# Designing an antibody Fv against an Acinetobacter DnaJ domain-containing protein

The site on this Acinetobacter DnaJ domain-containing protein posed a problem of mixed chemistry. Its largely helical surface placed aromatic and aliphatic side chains among charges of both signs, so a binder had to cover nonpolar surface without leaving charged groups short of partners. All structures and outcomes here came from computation, not from experiment.

Target sequence: MNFYEILHIAENAPDEIIKLAYKGLAQKYHPDRYKGTDANQKMVQIREAYEILSNPIKRTEYDNYLCTRQISQNPYPIRILLS

Starting Fv: VH: EVQLQQSGAELVRPGASVKLSCTTSGFIFGMYDIHWVKQRPEQGLEWIGRLDPRNGDTKYDPKFQGKATITVDTSSNTAYLHLSSLTSEDTAVYYCDGIIPLVGISYWGPGTSVTVSS VL: DIVMTQSPSSLTVTTGEKVTMTCKSSQSLPRNSHGLDYLTWYQQKPGQSPKLLIYWVSSRESGVPDRFTGSGSGTDFTLSISGVQAEDLAVYYCQNDDGNRLTFGAGTKLELK

Modelled complex:
């Protein structure tokens, strides 16, 4: 699971969609409206996801982290060692 | 709130092994690299190694290869640090630290004290 | 291997003073996509685990007071506290993160008179 999945958006989502998804989820999981015992955990996750994905520099670093670590789960990338 | 929890203090004899645990009631443990850091009494912080819980990949400081092994049990949402062949040099507090690299995310556990006494 | 050297090893000050501590790396640190070094400062209060204070040289973590200022580039980095408060008593560590490995300085201990 990653921050895009926490916000229910695609990894190529534009900034406007990231903001709208955050606002909608923050309203949905607000303690006054959401009665699950995990309300605070949901809010912490949504806020962290938004803090990273709404900052262009942090988002770039996060996307690099996702891409680099996914290589070990995709054994075919070795076919293109020639630059 | 997302919080890391660590196992209780250990008093062990030289030559023994110990297994320290790090868990969270947070449901997304697999989103973070798990680092282990050693701090001897009144000393600084030493990096031991890290594990990527999504694929099990590990990296260690050379000083801890053969001494430390980091594992994860995804079914119990728990990371472990195994320390073998304990000596007095292993007496320290051991922290787990949940990190997403390079973006300013770091959550530290409260630490586990290990005392190696003859 | 990168070595992080902090100075001074300890400082004793009175509340309200400005303090400055330094961190020097043995070689230039890696940088993010915007040219900021991967240099982090941690605060460790007595009996507590370390807490992230500043990342990317000068970026304050959420909830960190404005009196904490990070600066520097290349091999020379500085943490300043303008108007030290009683709750700032801690050991401060600089740290480099290369995406896999963490490297820590030895720390600067801040004490009040």
């Amino acid at each position: 699971m990653n921050f895009y999945e926490i916000l229910h958006i695609a990894e190529n989502a534009p900034d406007e969609i990231i903001k709208l998804a955050y606002k909608g989820l923050a309203q949905k999981y607000h303690p006054d409206r959401y009665k699950g015992t995990d309300a605070n955990q949901k809010m912490v996750q949504i806020r962290e996801a938004y803090e990273i994905l709404s900052n262009p520099i942090k988002r770039t670093e996060y996307d690099n982290y996702l891409c680099t670590r996914q290589i070990s789960q995709n054994p075919y990338p070795i076919r293109i060692l020639l630059s | 709130e997302v919080q890391l929890q660590q196992s209780g203090a250990e008093l062990v004899r030289p030559g023994a092994s110990v297994k320290l645990s790090c868990t969270t009631s947070g449901f997304i443990f697999g989103m973070y690299d798990i680092h282990w850091v050693k701090q001897r009494p009144e000393q600084g912080l030493e990096w031991i190694g890290r594990l990527d819980p999504r694929n099990g990949d590990t990296k260690y400081d050379p000083k801890f290869q053969g001494k430390a092994t980091i594992t994860v049990d995804t079914s119990s949402n728990t990371a472990y640090l195994h320390l073998s062949s304990l000596t007095s040099e292993d007496t320290a507090v051991y922290y787990c630290d949940g990190i997403i690299p390079l973006v300013g995310i770091s959550y530290w556990g409260p630490g586990t004290s290990v005392t190696v006494s003859s | 291997d990168i070595v992080m050297t902090q100075s001074p090893s300890s400082l004793t000050v009175t509340t309200g003073e400005k303090v400055t501590m330094t961190c020097k790396s043995s070689q230039s640190l890696p940088r993010n996509s915007h040219g900021l070094d991967y240099l982090t400062w941690y605060q460790q209060k007595p009996g507590q685990s370390p807490k992230l204070l500043i990342y990317w040289v000068s970026s304050r973590e959420s909830g960190v007071p404005d009196r904490f200022t990070g600066s520097g580039s290349g091999t020379d980095f500085t943490l300043s506290i303008s108007g030290v408060q009683a709750e700032d008593l801690a050991v401060y560590y600089c740290q480099n993160d290369d995406g896999n490995r963490l490297t820590f300085g030895a720390g600067t201990k801040l004490e009040l008179k």

Binder residues are marked HC (heavy chain) or LC (light chain) and numbered sequentially along each chain. Unmarked residues belong to the target.

## 1. HC D52W and HC P101W

HC Asp52 in CDR-H2 formed a salt bridge with Arg69, and HC Pro101 in CDR-H3 rested on Tyr65. The double tryptophan variant was dropped, as it was predicted to bind worse. The new rings lay against the same respective partners, but the salt bridge was gone and HC Arg54 lost Tyr65. Their bulk may have crowded this region.

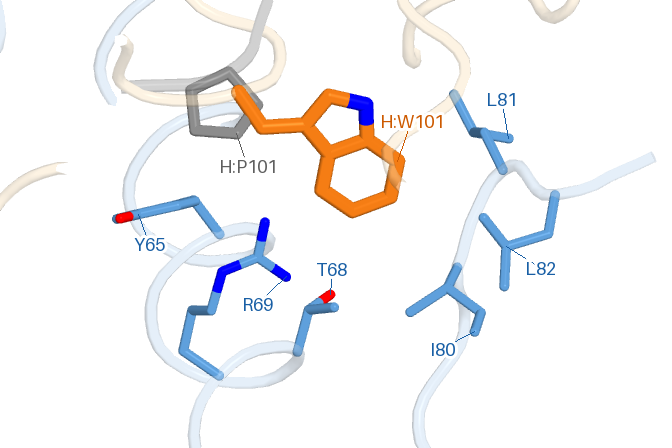
HC P101W near Tyr65 and Arg69, with the old side chain gray, the new one orange and target residues blue. Here and below, any dashes link polar atoms that lie close in one sampled model; the text follows the consensus of the predictions, so the two can differ.

## 2. HC M31L and HC D52Y

HC Met31 in CDR-H1 covered Met1, Asn2, Phe3 and Ile6, while HC Asp52 paired with Arg69. As a variant of the best design so far, this was an equally effective binder in the model and was not retained. Leucine covered the same patch, and tyrosine leaned on Arg69, suggesting that this salt bridge was replaceable.

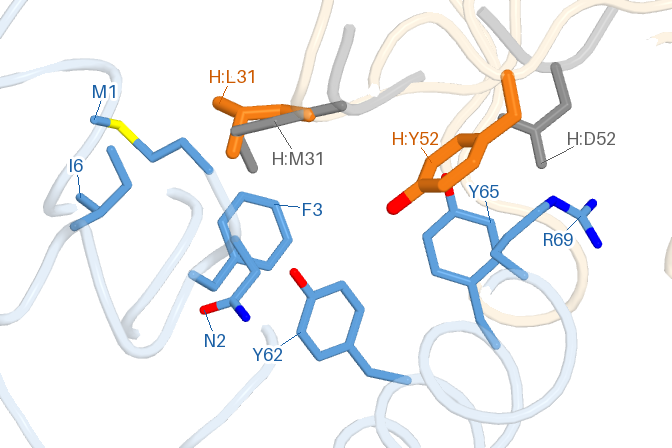
HC M31L and HC D52Y with Met1, Phe3, Ile6 and Arg69.

## 3. HC F27T and HC I100D

HC Phe27 in CDR-H1 grazed Gln45, and HC Ile100 in CDR-H3 sat against Phe3, Tyr62 and Tyr65. The predicted verdict was a severely impaired binder. No reliable pose emerged. Burying a carboxylate among aromatic rings is costly and was a plausible cause, although neither mutation was tested alone.

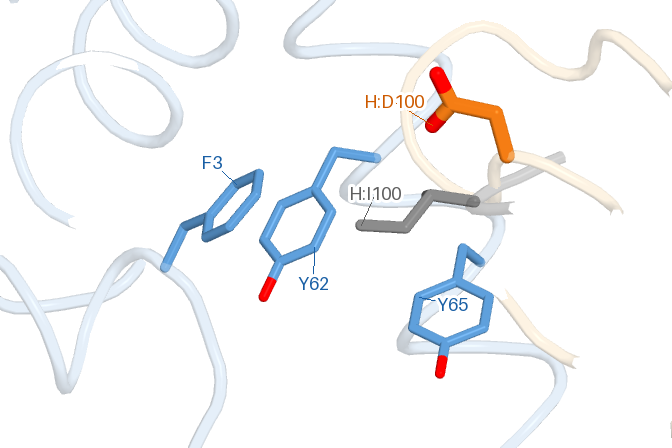
HC I100D with Phe3, Tyr62 and Tyr65.

## 4. HC I105L and LC H34F

HC Ile105 in CDR-H3 contacted Phe3, Glu48 and Ile52, and LC His34 in CDR-L1 contacted Ile57. This variant was discarded, with far worse predicted binding. It could not be placed on the target with confidence, so no contacts explained the loss or identified the responsible mutation.

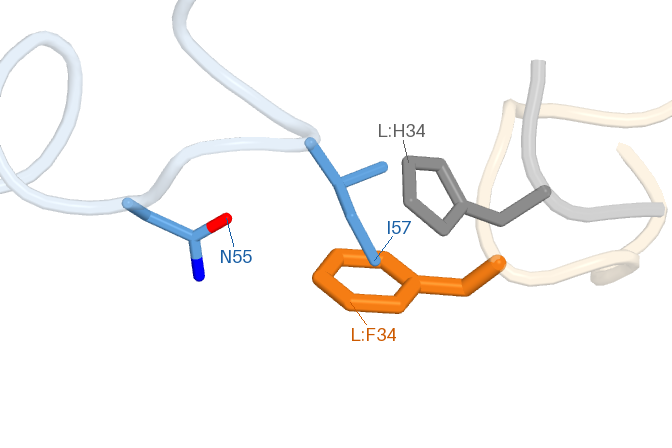
LC H34F near Asn55 and Ile57, with the variant overlaid on the earlier design's pose.

## 5. HC R54Q

HC Arg54 in CDR-H2 lay against Tyr65 and hydrogen-bonded to it, close to the like charge of Arg69. The glutamine variant was a weaker predicted binder than the best design so far. Its pose was uncertain, but arginine's longer reach may have been worth more than relief from repulsion.

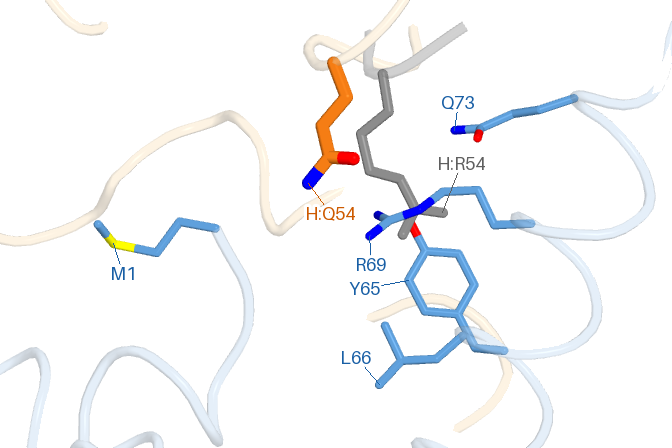
HC R54Q with Tyr65, Leu66 and Arg69.

## 6. HC I105T

HC Ile105 lay against Phe3, Glu48 and Ile52. The computed verdict on threonine was an improved binder, which became the best design so far. The new residue only brushed Glu48 and Ile52, and HC Arg54 stopped packing against Tyr65, so added contact did not explain the gain. A smaller, polar side chain may have sat more comfortably beside the Glu48 carboxylate.

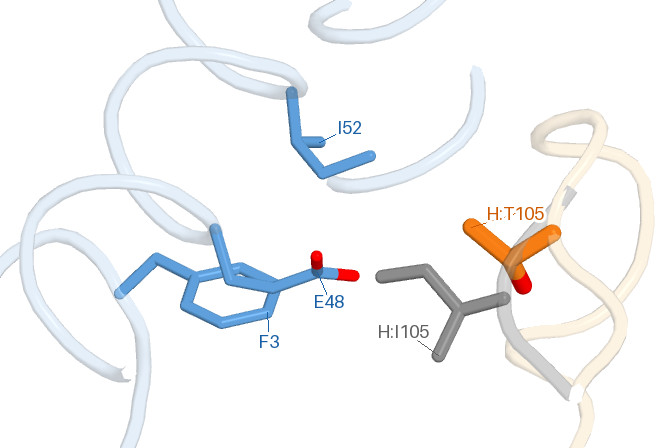
HC I105T with Phe3, Glu48 and Ile52.

## 7. HC M31T and HC Y32L

HC Met31 covered the target's N-terminal patch, and its CDR-H1 neighbor HC Tyr32 hydrogen-bonded to Glu48. The variant was dropped for worse predicted binding. Threonine reached only Phe3, leucine had no stable partner, and the pose moved. Reduced coverage by the shorter side chains was a likely cause.

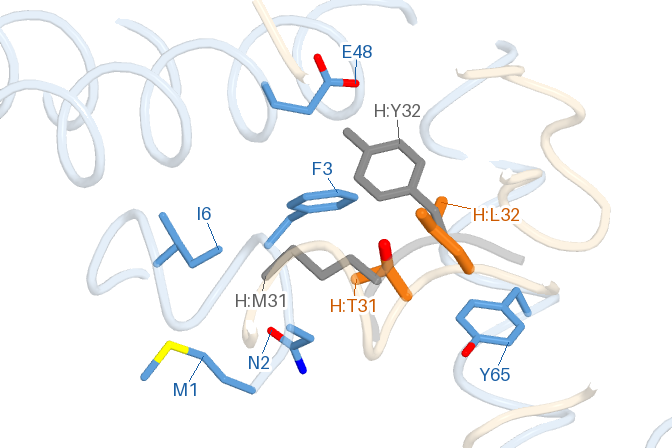
HC M31T and HC Y32L with Met1, Phe3, Ile6 and Glu48.

## 8. HC I28L and HC L102R

HC Ile28 in CDR-H1 rested on Gln45, while HC Leu102 in CDR-H3 just reached Glu61. The variant was predicted to be a stronger binder, and both mutations were carried forward. HC Leu28 lightly touched Met1, Gln41 and Gln45, and HC Arg102 remained at the edge of Glu61. Elsewhere, HC Asp33 gained a hydrogen bond to Tyr65. A positive charge near Glu61 may have helped, though the contributions were not separated.

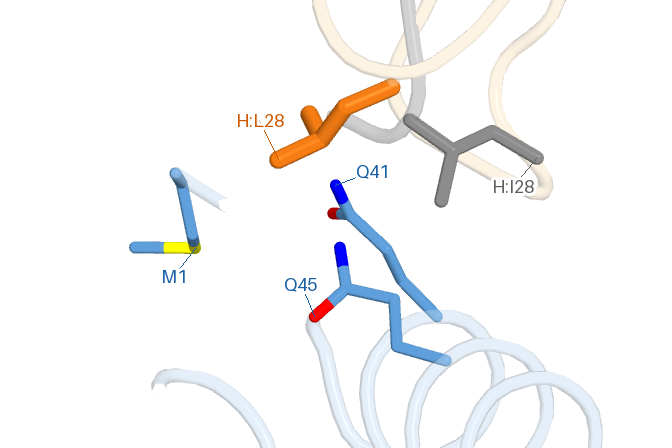
HC I28L with Met1, Gln41 and Gln45.

## 9. HC F27L and HC V103F

HC Phe27 now skimmed Val44, and HC Val103 in CDR-H3 nestled against Ile52, Lys58 and Glu61. In the model, the verdict was an impaired binder. Leucine made no lasting contact. Phenylalanine kept Glu61 but traded Ile52 and Lys58 for Tyr62 and Tyr65, while HC Ile100 lost Tyr62. The ring may have been too large for valine's space.

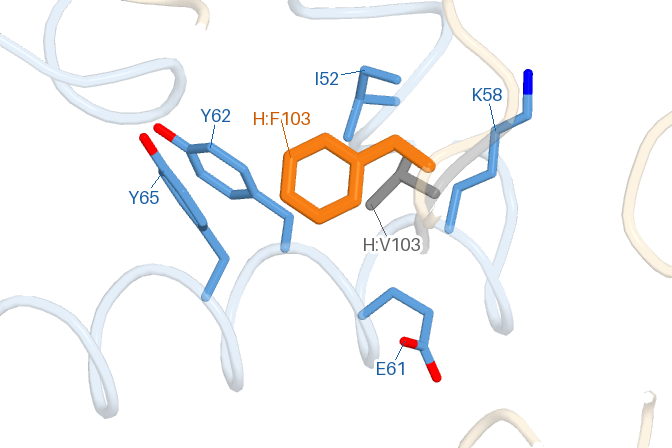
HC V103F with Ile52, Lys58, Glu61, Tyr62 and Tyr65.

## 10. LC Y55R

The framework residue LC Tyr55 lay against Lys58. The arginine variant brought no predicted gain or loss and was set aside. Arginine kept that contact despite the like charge. The pose shifted, bringing HC Ile100 onto Ile52 but separating HC Asp33 from Tyr65 and Arg69, and these changes may have cancelled out.

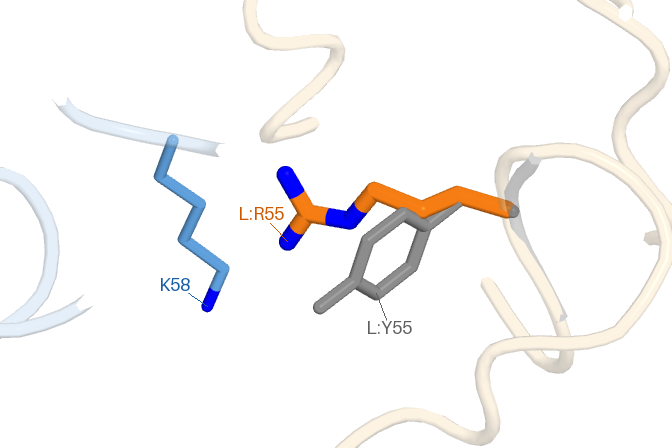
LC Y55R beside Lys58, with the old binder overlaid on the new pose.

## 11. HC Y32W

HC Tyr32 hydrogen-bonded to Glu48. With tryptophan there, the Fv was computed to be about as effective as the best design so far, which stayed unchanged. The indole gave up that bond and only grazed Tyr65, while HC Phe27 settled onto Gln45. The bond seemed dispensable, at least with an aromatic replacement.

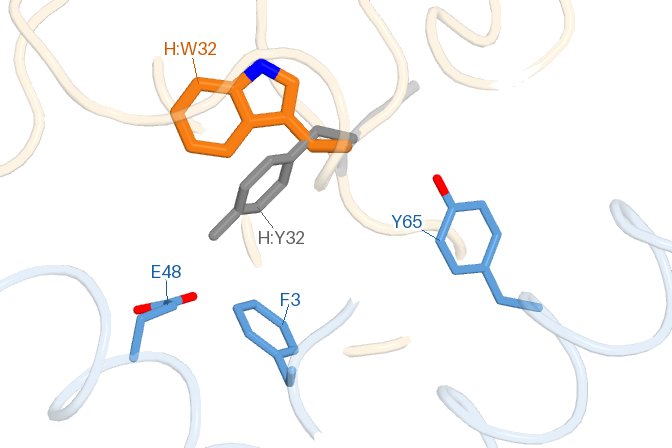
HC Y32W with Phe3, Glu48 and Tyr65.

## 12. HC M31E and LC Y55R

HC Met31 still covered Met1, Asn2, Phe3 and Ile6, and LC Tyr55 lay against Lys58. The predicted verdict was an improved binder, and both mutations were kept. In a shifted pose, HC Glu31 packed against Asn2, Phe3 and Tyr62, hydrogen-bonded to Tyr62, made a backbone hydrogen bond with Tyr65, and formed a salt bridge with Arg69, which HC Asp33 released. LC Arg55 stayed against Lys58.

Because LC Y55R alone had been neutral, the gain probably came from glutamate, possibly aided by the shift. Its methylenes could cover nonpolar surface while its carboxylate found polar partners.

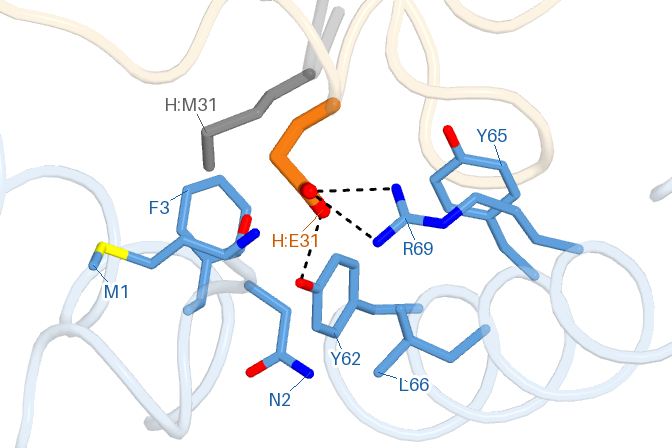
HC M31E with Asn2, Phe3, Tyr62, Tyr65 and Arg69.

## 13. LC R55W

LC Arg55 lay against the similarly charged Lys58. The tryptophan variant was dropped, with much worse predicted binding. The indole contacted Ile57 and Lys58, but HC Glu31 lost its backbone bond with Tyr65, HC Ile100 left Ile52, and HC Arg102 stopped packing on Glu61. Since tyrosine and arginine were both tolerated, the wider ring system may have disturbed the seating of the heavy chain.

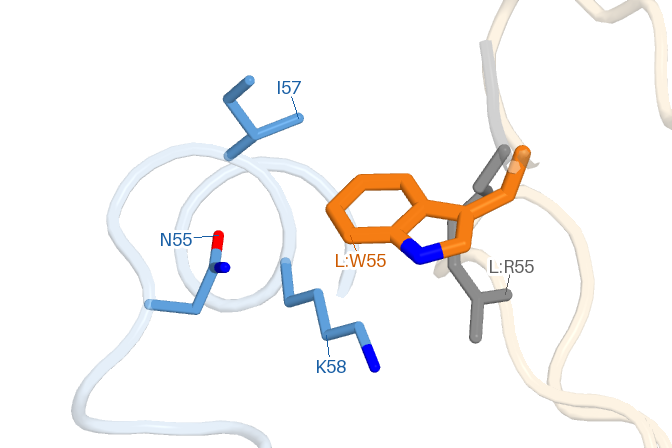
LC R55W with Asn55, Ile57 and Lys58.

## 14. HC G26L and HC F27Y

In CDR-H1, HC Gly26 made a backbone hydrogen bond with Gln45, and HC Phe27 rested on Glu48. The variant was a stronger binder by prediction and became the best design so far. Leucine lay against Gln41, tyrosine lightly touched Gln45 and Glu48, and HC Ser25 gained a backbone hydrogen bond with Gln41. Extending the interface along this helix was a plausible benefit of the pair.

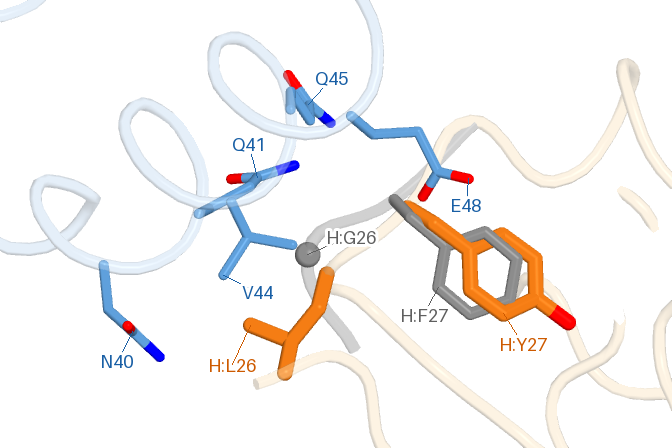
HC G26L and HC F27Y with Gln41, Val44, Gln45 and Glu48.

## 15. HC I100H and HC R102A

HC Ile100 contacted Phe3 and Tyr65. HC Arg102 by now lay along Glu61, Asn64 and Tyr65, forming a salt bridge with Glu61. The modelled verdict was an impaired binder. Histidine kept isoleucine's partners and added Tyr62, but alanine reached only Tyr65, and HC Leu28 came away from Met1, Asn2 and Phe3. The missing salt bridge probably contributed, as might a more polar residue among the aromatics.

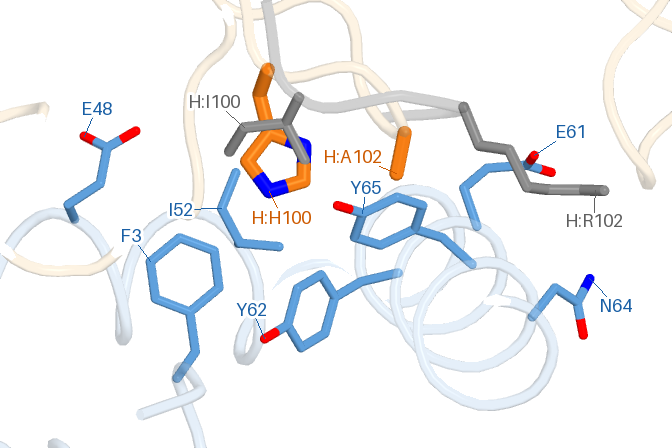
HC I100H and HC R102A with Phe3, Glu61, Tyr62, Asn64 and Tyr65.

## 16. LC N32F

LC Asn32 in CDR-L1 rested against Glu61. The phenylalanine variant was predicted to bind worse and was dropped. The ring still contacted Glu61 and its neighbors gained contacts, but HC Ser25 lost its bond with Gln41, and HC Leu28 lost Asn2 and Phe3. A bulky nonpolar group beside this carboxylate may have unsettled the far side of the interface.

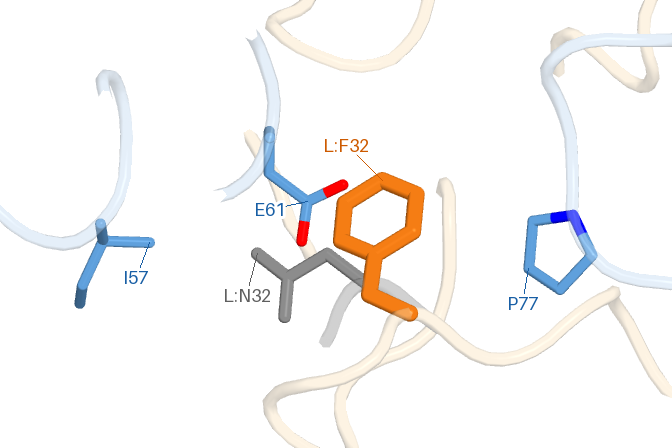
LC N32F with Ile57, Glu61 and Pro77.

## The final design

Variant 14 was the best overall, with a confidently modelled interface and far better predicted binding than the starting Fv. It carried HC G26L, F27Y, I28L, M31E, L102R and I105T, together with LC Y55R.

Final sequence: VH: EVQLQQSGAELVRPGASVKLSCTTSLYLFGEYDIHWVKQRPEQGLEWIGRLDPRNGDTKYDPKFQGKATITVDTSSNTAYLHLSSLTSEDTAVYYCDGIIPRVGTSYWGPGTSVTVSS VL: DIVMTQSPSSLTVTTGEKVTMTCKSSQSLPRNSHGLDYLTWYQQKPGQSPKLLIRWVSSRESGVPDRFTGSGSGTDFTLSISGVQAEDLAVYYCQNDDGNRLTFGAGTKLELK

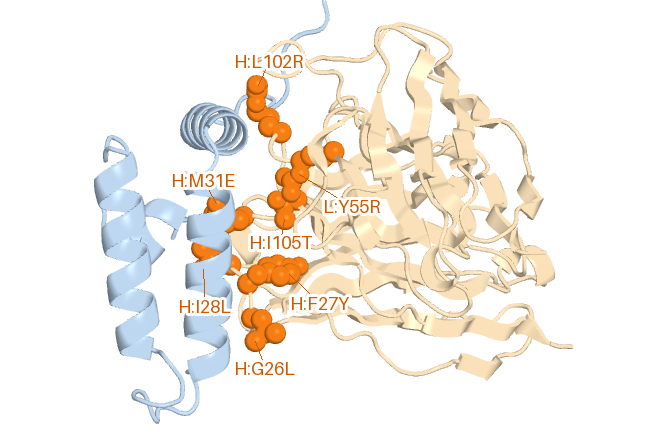
The final complex, with the target pale blue, the binder pale orange and the side chains that differ from the start as orange spheres.

## What this target wants from a binder

The predictions favored compact nonpolar side chains on the hydrophobic center: HC Ile100 and HC Pro101 against Tyr65, HC Val103 against Ile52 and Tyr62, and HC Leu28 over Met1, Phe3 and Ile6. HC Leu26 extended the contact to Gln41.

Around that center, they favored complementary polar groups. HC Glu31 reached Tyr62 and Arg69, while HC Arg102, LC Ser33 and LC Tyr38 engaged Glu61. Near Glu48, the small HC Thr105 was preferred to isoleucine, and HC position 32 accepted tyrosine or tryptophan.

The models argued against tryptophan at LC 55, phenylalanine at LC 32 and glutamine at HC 54. Less certainly, because they were tested in pairs, they disfavored aspartate at HC 100, large rings at HC 101 or 103, and short side chains at HC 31 or 102. Nearby like charges were tolerated, and replacing HC Arg54 or LC Arg55 with the uncharged residues tried weakened predicted binding.